# Design review: a helical minibinder against a RidA family protein

The starting design was an 87-residue minibinder that laid two helices against a RidA family protein.

Target sequence: MMERYDVGPRMSEMTVHNKVAYLSGQIPEDTSQDITGQTRQVLAEIDKLLALVASDRQHVLRAEVFLADIADFDGMNKAWDEWVVEGATPARATFEAKLAHAEWKVEIVITAAVP

Starting binder sequence: RRPFTPEERRIGRRIIAILREFAQPLLRFHMRMKRLRRRARFLVAEIPDDDLRERARERVEAMFDRYDERHTEIANGIRDAMRALQD

Structure prediction before any mutation:
């Protein structure tokens, strides 16, 4: 059965099918923070979404991290390394990309298992 | 923990469905609060008086932070309840 959460006219915030959750791209709410702070905010929002479907950071399958500036790689990893669980890290790729708003330093796309 | 009986599994699935139904309006409300927070930040930044602007920022952000903490607690509660009912 397919489930859709917060369905809008153009996109849904999260979808679930066959015990897999697909999150929309998560972006920082407070863009006055540096890359580490923005990444922490994004990861906290991801935690909240996953919890709604009984998932968590240990069940993330795929993570795609988009940085406005690749030089921010280490600053992003500072927040990321605090967040991940040893032995249960996701398949991650990191990219540089021009994001939809200039103030966003990071956007993260998550695919997670629903246990 | 012992395996669930067939009746316990059936009832557990029904309760999980209710919690999934609750998650829908909870997420929609959360998304609205995020939009309202962004609008409030924009307006606070427009306050000309430095002292008033900083006081307003502090109070507005504290209110939204308090909401965000409560939302996190509820979302985690939903997760924990659903997991407790999974066999």
């Amino acid at each position: 059965m397919m489930e859709r959460y917060d369905v809008g006219p153009r996109m849904s915030e999260m979808t679930v099918h066959n015990k897999v959750a697909y999150l929309s791209g998560q972006i920082p709410e407070d863009t006055s923070q540096d890359i580490t702070g923005q990444t922490r905010q994004v990861l906290a929002e991801i935690d909240k979404l996953l919890a709604l479907v009984a998932s968590d950071r240990q069940h993330v399958l795929r993570a795609e991290v988009f940085l406005a500036d690749i030089a921010d790689f280490d600053g992003m990893n500072k927040a990321w390394d605090e967040w991940v669980v040893e032995g249960a890290t996701p398949a991650r790729a990191t990219f540089e990309a021009k994001l939809a708003h200039a103030e966003w330093k990071v956007e993260i796309v998550i695919t997670a298992a629903v246990p | 923990r012992r395996p669930f009986t067939p009746e316990e599994r059936r009832i557990g699935r029904r309760i999980i469905a209710i919690l999934r139904e609750f998650a829908q309006p909870l997420l929609r409300f959360h998304m609205r609060m995020k939009r309202l927070r962004r609008r409030a930040r924009f307006l606070v930044a427009e306050i000309p008086d430095d002292d008033l602007r900083e006081r307003a920022r502090e109070r507005v952000e504290a209110m939204f932070d308090r909401y965000d903490e409560r939302h996190t607690e509820i979302a985690n509660g939903i997760r924990d309840a659903m997991r407790a009912l999974q066999d």

All structures and binding outcomes here were computational predictions, not experimental measurements.

Binder helix 1 ran past the target's E3–Y5 strand and the following loop, setting L27 among target Y5, D6, E13, L49 and L52. Its R20, R28 and K34 formed salt bridges with the target's E3, D6 and E29/E45, respectively. Helix 2 followed the target helix bearing K48 and A51 to the loop at A54–D56. Each candidate was compared with the reference, meaning the best design up to that point.

## D68W+H71W

D68W+H71W scored level with the starting design and was not kept. On binder helix 2, D68 had paired with target K48 while lying near the like-charged E45; W68 hydrogen-bonded to that glutamate instead. W71 retained the histidine's contact with target K48 and also reached L52. The added packing may have been offset by the lost salt bridge.

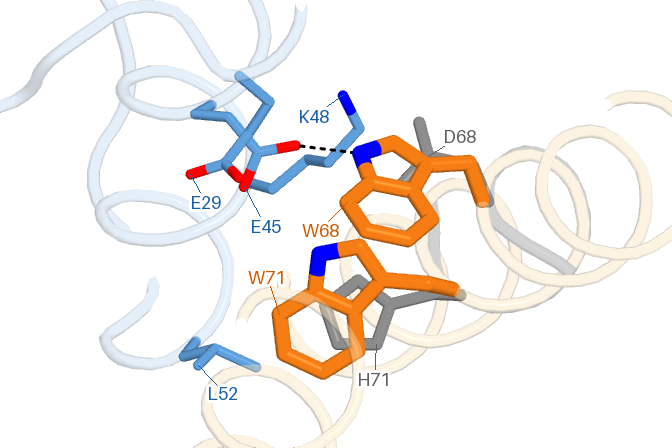
D68W+H71W beside target E45, K48 and L52, with old side chains in gray, new ones in orange and target residues in blue. Each close-up shows one of several predicted models, with close polar atoms joined by dashes; the discussion ignores those that don't recur across predictions.

## H71M

H71M was favored by the calculation and became the reference. The histidine had rested against target K48, whereas the methionine lay on L52. A flexible, nonpolar side chain plausibly suited that leucine's hydrophobic surface.

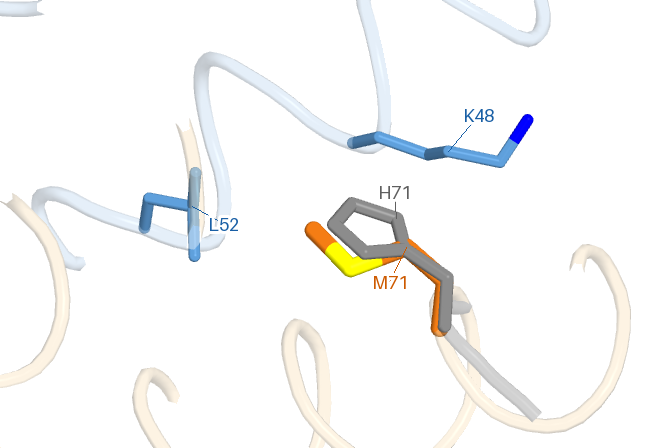
H71M with target K48 and L52.

## R20M+L27F+A75D

R20M+L27F+A75D scored far below the reference and was dropped. The candidate could not be placed reliably on the target, so its contacts were unknown. The mutations removed the charge that paired with target E3, enlarged the residue nestled among target Y5, L49 and L52, and put an acid where alanine had touched L52. Any of these could have contributed.

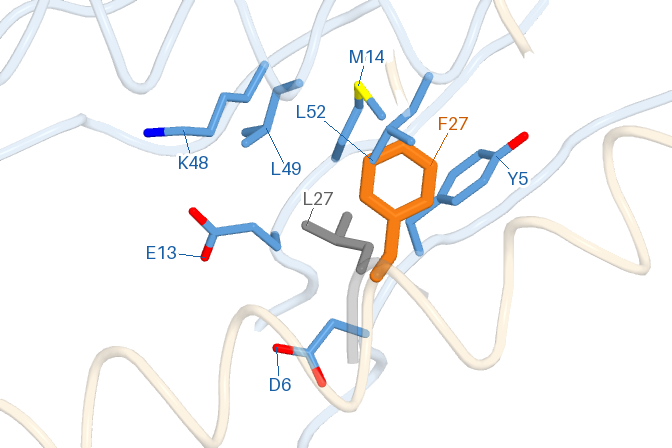
L27F overlaid on the earlier design's pose, near target Y5, E13, L49 and L52.

## A23R

A23R made a poorer predicted binder and was set aside. The helix 1 alanine had touched target L52. Arginine reached further, pairing with target E3, packing against Y5 and V53, and hydrogen-bonding to the backbone of L52 and V53. However, binder R20 lost its own bridge to E3, and R28 lost its bonds to target D6 and V7. The new interactions apparently came at the expense of more useful ones.

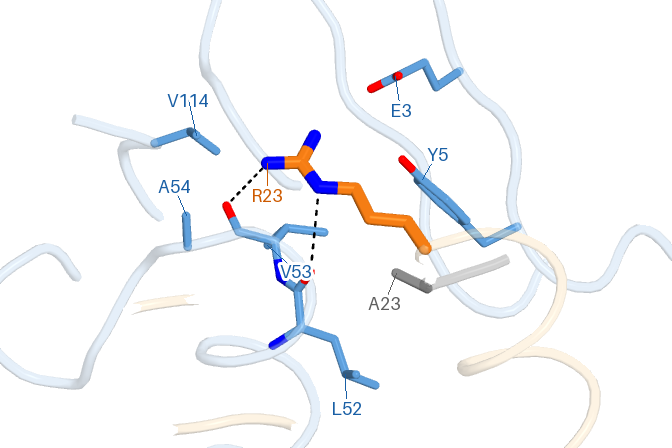
A23R among target E3, Y5, L52 and V53.

## R83W

R83W scored above the reference and was carried forward with H71M. Near the end of helix 2, arginine had formed a salt bridge with target D56 and touched P115. Tryptophan gave up the bridge but preserved the hydrogen bond to the target's A54 backbone and spread across A54, S55, D56, H59 and P115. Covering this loop surface with a broad ring seems to have outweighed the charge pair.

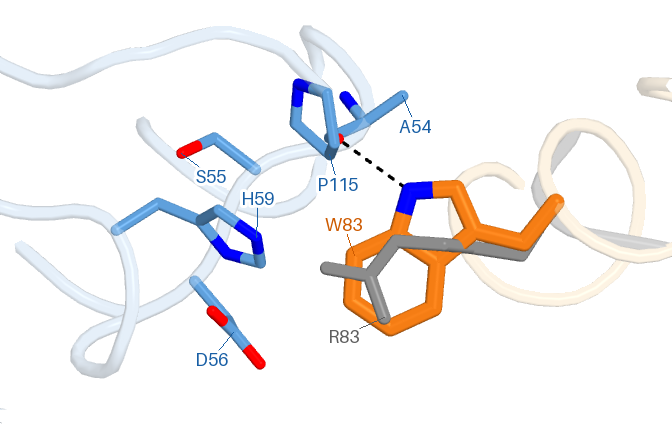
R83W against target A54, S55, D56, H59 and P115.

## R28L

The calculation disfavored R28L, so the arginine stayed. Leucine still touched target D6 from helix 1, but could supply neither the salt bridge to it nor the hydrogen bond to the V7 backbone. Those polar interactions were probably what made this position useful.

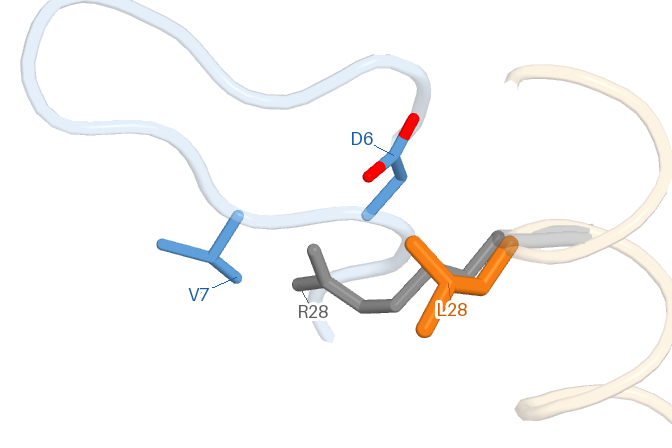
R28L beside target D6 and V7.

## L27I

L27I scored about the same as the reference and was not adopted. Isoleucine held the hydrophobic contacts with target Y5, L49 and L52 but no longer reached D6 or E13, and binder A23 came away from L52. The lost contacts appeared to matter little.

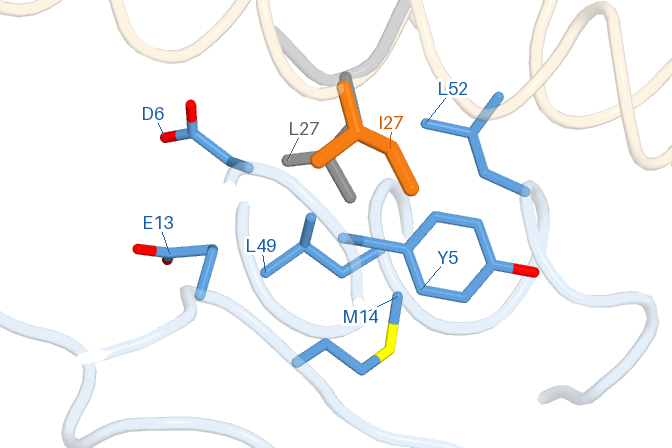
L27I among target Y5, D6, E13, L49 and L52.

## I78F

I78F left the prediction essentially unchanged, and the reference stood. The helix 2 isoleucine had only grazed target A51 and L52, while phenylalanine settled against L52. Binder R20, A75 and R79 also gained contacts, so the contacts alone did not explain the lack of benefit.

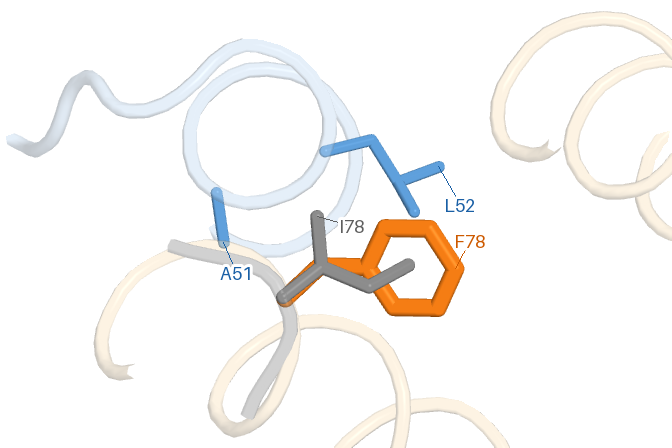
I78F next to target A51 and L52.

## R20Y+L26E+K34M

R20Y+L26E+K34M was a far poorer predicted binder and was discarded. No dependable bound arrangement emerged. On the reference's helix 1, R20 had only brushed target E3, but L26 lay on target L52 and K34 bridged target E29 and E45. Placing a charge against leucine and removing one from between glutamates were both plausible causes, though neither was tested alone.

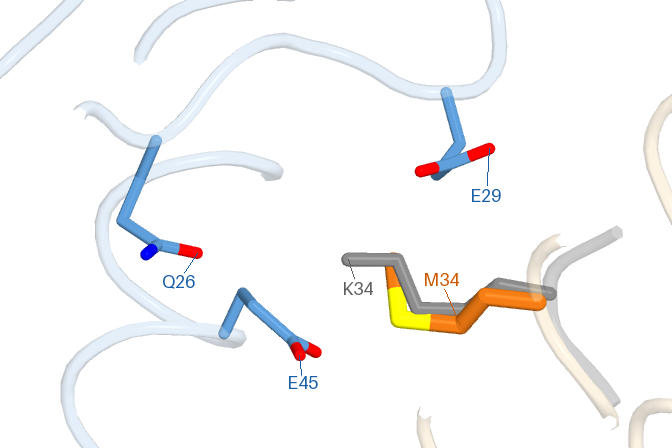
K34M with target Q26, E29 and E45.

## E21R+Q24H+L27V

E21R+Q24H+L27V was favored by the calculation, and all three helix 1 mutations entered the reference. Position 21 had no consistent target contact before or after. H24, like the glutamine, hydrogen-bonded to the target's R4 backbone and lay against Y5. The smaller V27 kept target Y5, E13, L49 and L52 but left D6. Such similar contacts offered no clear explanation for the gain.

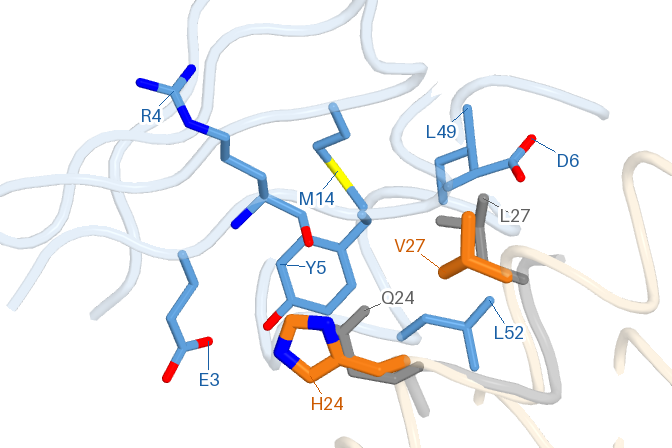
Q24H+L27V near target R4, Y5, L49 and L52.

## H24Q+V27I

H24Q+V27I scored on a par with the reference, which kept H24 and V27. The restored glutamine made the same contacts with target R4 and Y5, while the binder's new isoleucine touched Y5 and L52 but not E13 or L49. Both positions seemed tolerant of modest changes, at least in this combination.

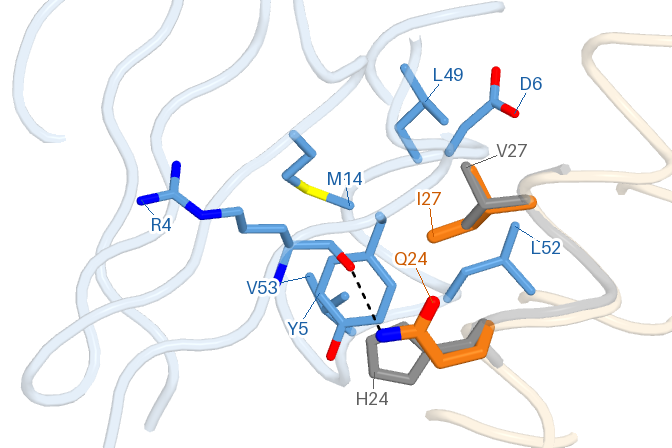
H24Q+V27I with target R4, Y5, L49 and L52.

## M31R+A75F

M31R+A75F scored below the reference and was not retained. On helix 1, R31 formed salt bridges with target D6 and E13, which methionine had simply rested against. On helix 2, F75 touched target K48 as well as L52. Meanwhile, binder V27 lost target L52 and R28 lost its bond to the V7 backbone, suggesting that one or both larger side chains disturbed the existing fit.

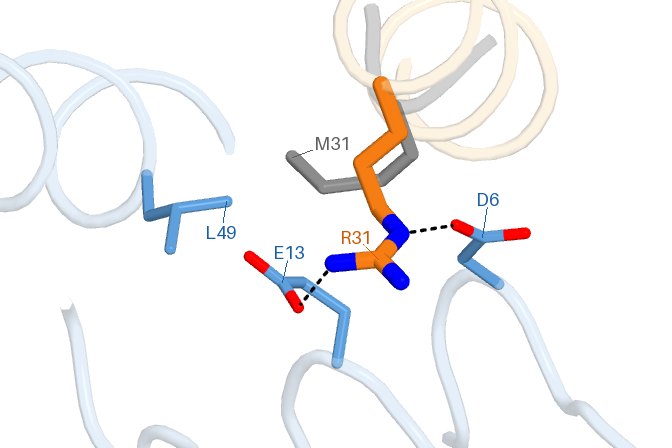
M31R beside target D6, E13 and L49.

## R28A+W83L

R28A+W83L was strongly disfavored by the calculation, and neither mutation was kept. Alanine lost the arginine's bonds to target D6 and V7 and scarcely reached D6. Leucine only skimmed target A54 and P115, where tryptophan had covered the loop. Both helices thus lost an apparent anchor, although their shares of the decline could not be separated.

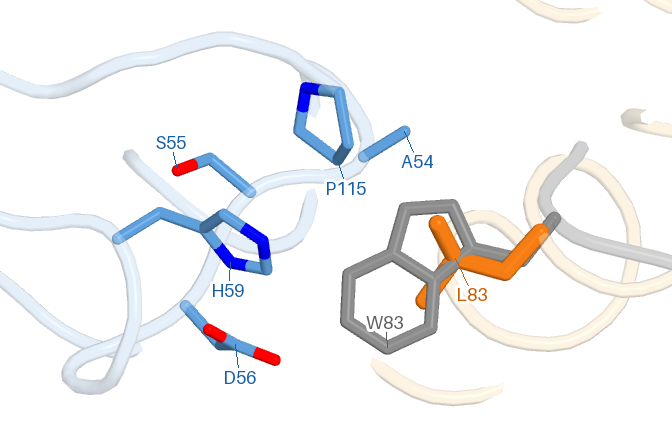
W83L with target A54, S55, D56, H59 and P115.

## R38H

R38H made no appreciable difference to the calculation, and R38 remained. The helix 1 arginine had paired with target E29, whereas histidine made no lasting contact. That bridge may have been dispensable because binder K34 also engaged E29.

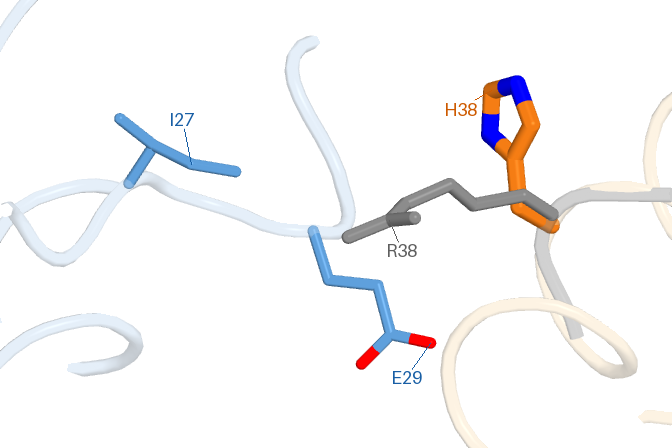
R38H near target I27 and E29.

## H24R

H24R was an equivalent predicted binder and was not taken forward. Arginine reproduced the hydrogen bond to the target's R4 backbone and the packing against Y5. A backbone bond can be made by several polar side chains, which may explain the tolerance.

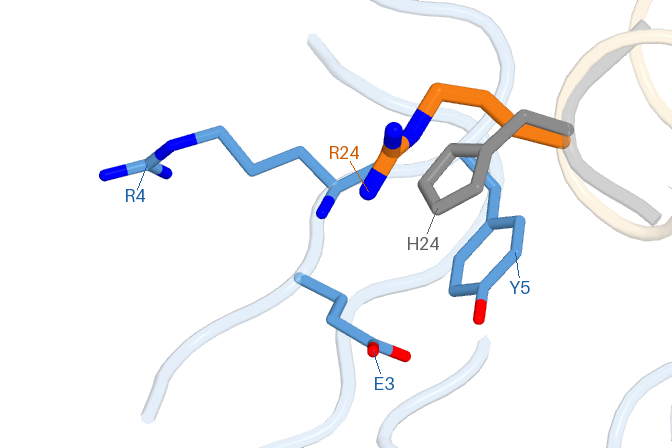
H24R along target E3, R4 and Y5.

## H30R

H30R scored far below the reference and was rejected. The helix 1 histidine had hydrogen-bonded to target E45 and leaned on K48. Arginine formed a salt bridge with E45 and packed against L49 instead. A long cation may have fitted poorly so close to target K48 and binder K34, but the contacts did not account for the size of the drop.

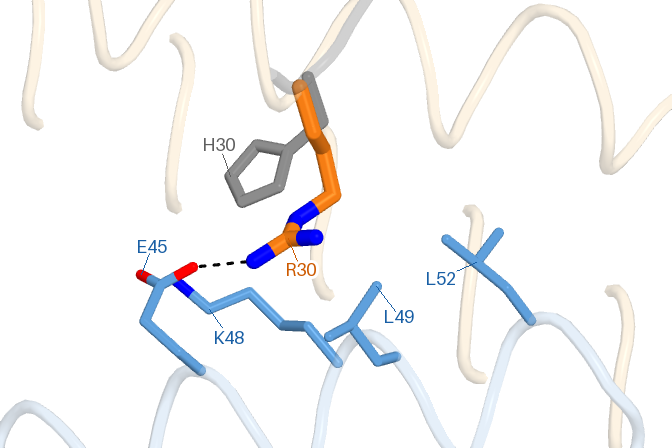
H30R among target E45, K48, L49 and L52.

## A23L+K34H+A75L

The calculation heavily disfavored A23L+K34H+A75L, leaving the reference in place. The candidate's position on the target was too uncertain to assign contacts. Histidine, shorter and mostly neutral, was unlikely to replace the lysine's bridges to target E29 and E45, and the leucines may have crowded target L52 where alanines had fitted.

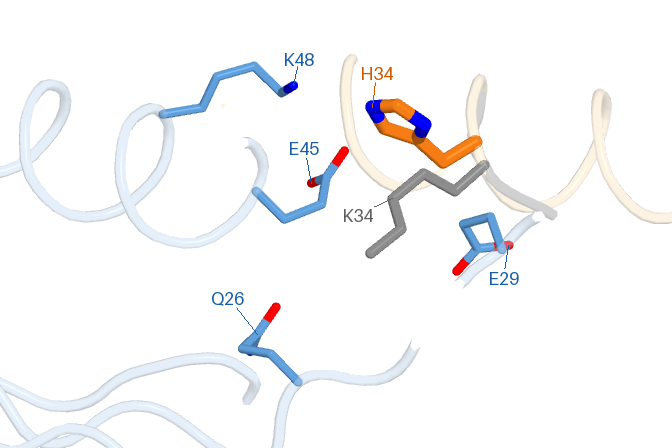
K34H overlaid on the earlier design's pose, near target Q26, E29 and E45.

## H30Y

H30Y was a poorer predicted binder, so histidine was retained. Tyrosine preserved the hydrogen bond to target E45 and the contact with K48. It also packed against E45, while binder K34 ceased to do so. The larger ring may have intruded on the lysine's space.

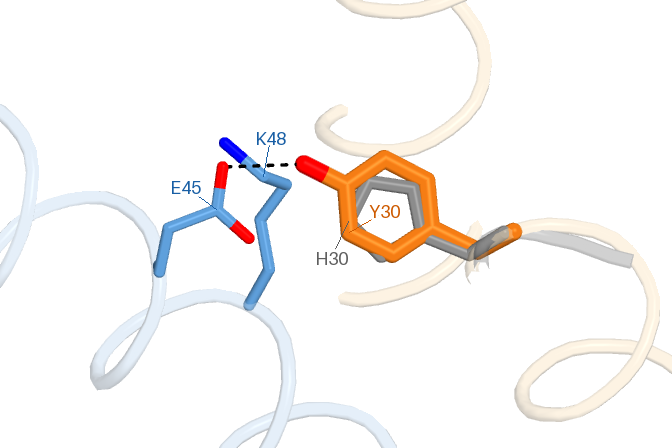
H30Y beside target E45 and K48.

## K34R+R41Y

K34R+R41Y scored above the reference and replaced it. R34 kept the salt bridges to target E29 and E45 and added hydrogen bonds to target Q26 and the backbone of target I27. Further along helix 1, Y41 traded a bond to the target's E29 backbone for packing against D30, and binder R37 and R38 gained packing against E29. The wider hydrogen-bonding reach of arginine at position 34 was a plausible cause, but neither mutation was isolated.

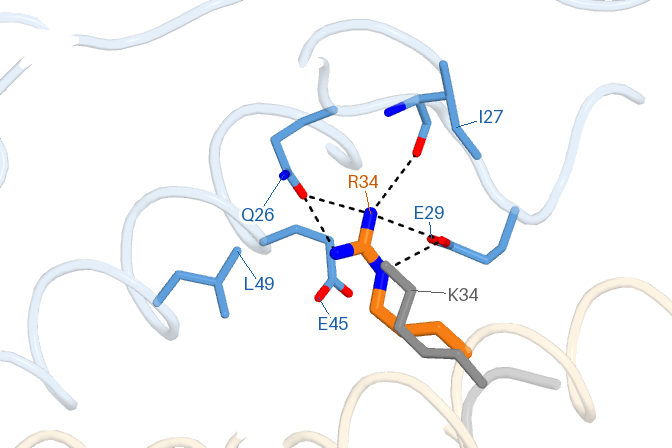
K34R with target Q26, I27, E29 and E45.

## The resulting design

The best design carried E21R+Q24H+L27V+K34R+R41Y+H71M+R83W. It was a far better predicted binder than the start, with a confidently modelled interface.

Final binder sequence: RRPFTPEERRIGRRIIAILRRFAHPLVRFHMRMRRLRRRAYFLVAEIPDDDLRERARERVEAMFDRYDERMTEIANGIRDAMWALQD

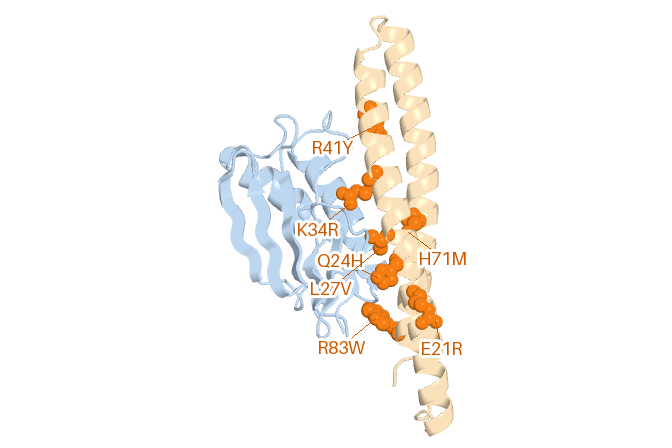
The whole final complex, with the target in pale blue, the binder in pale orange and side chains changed from the start as orange spheres.

## What the predictions favored

Along helix 1, the predictions favored basic side chains at particular acidic sites: arginine at binder position 28 for target D6 and the V7 backbone, and a cation at 34 between target E29 and E45. The best design paired R34 with Y41. Both candidates lacking the charge at 34 fared far worse, though each carried other mutations. At binder position 30, facing target E45 and K48, histidine was preferred to tyrosine and especially to arginine.

The target's hydrophobic patch around Y5, L49 and L52 suited modest aliphatic residues: valine, leucine or isoleucine at binder position 27, with L26 and M71 nearby. The target surface formed by A54–D56, H59 and P115 favored a broad tryptophan at binder position 83. Position 24 accepted several polar side chains that bonded to the target's R4 backbone, and positions 38 and 78 tolerated the changes tried.

The calculations argued against removing R28 or W83 and against enlarging binder A23 or A75, although position 75 was only changed in combination. Extra salt bridges were no guarantee of better predicted binding: candidates with arginine at binder position 23, 30 or 31 all formed them, and all scored below their references.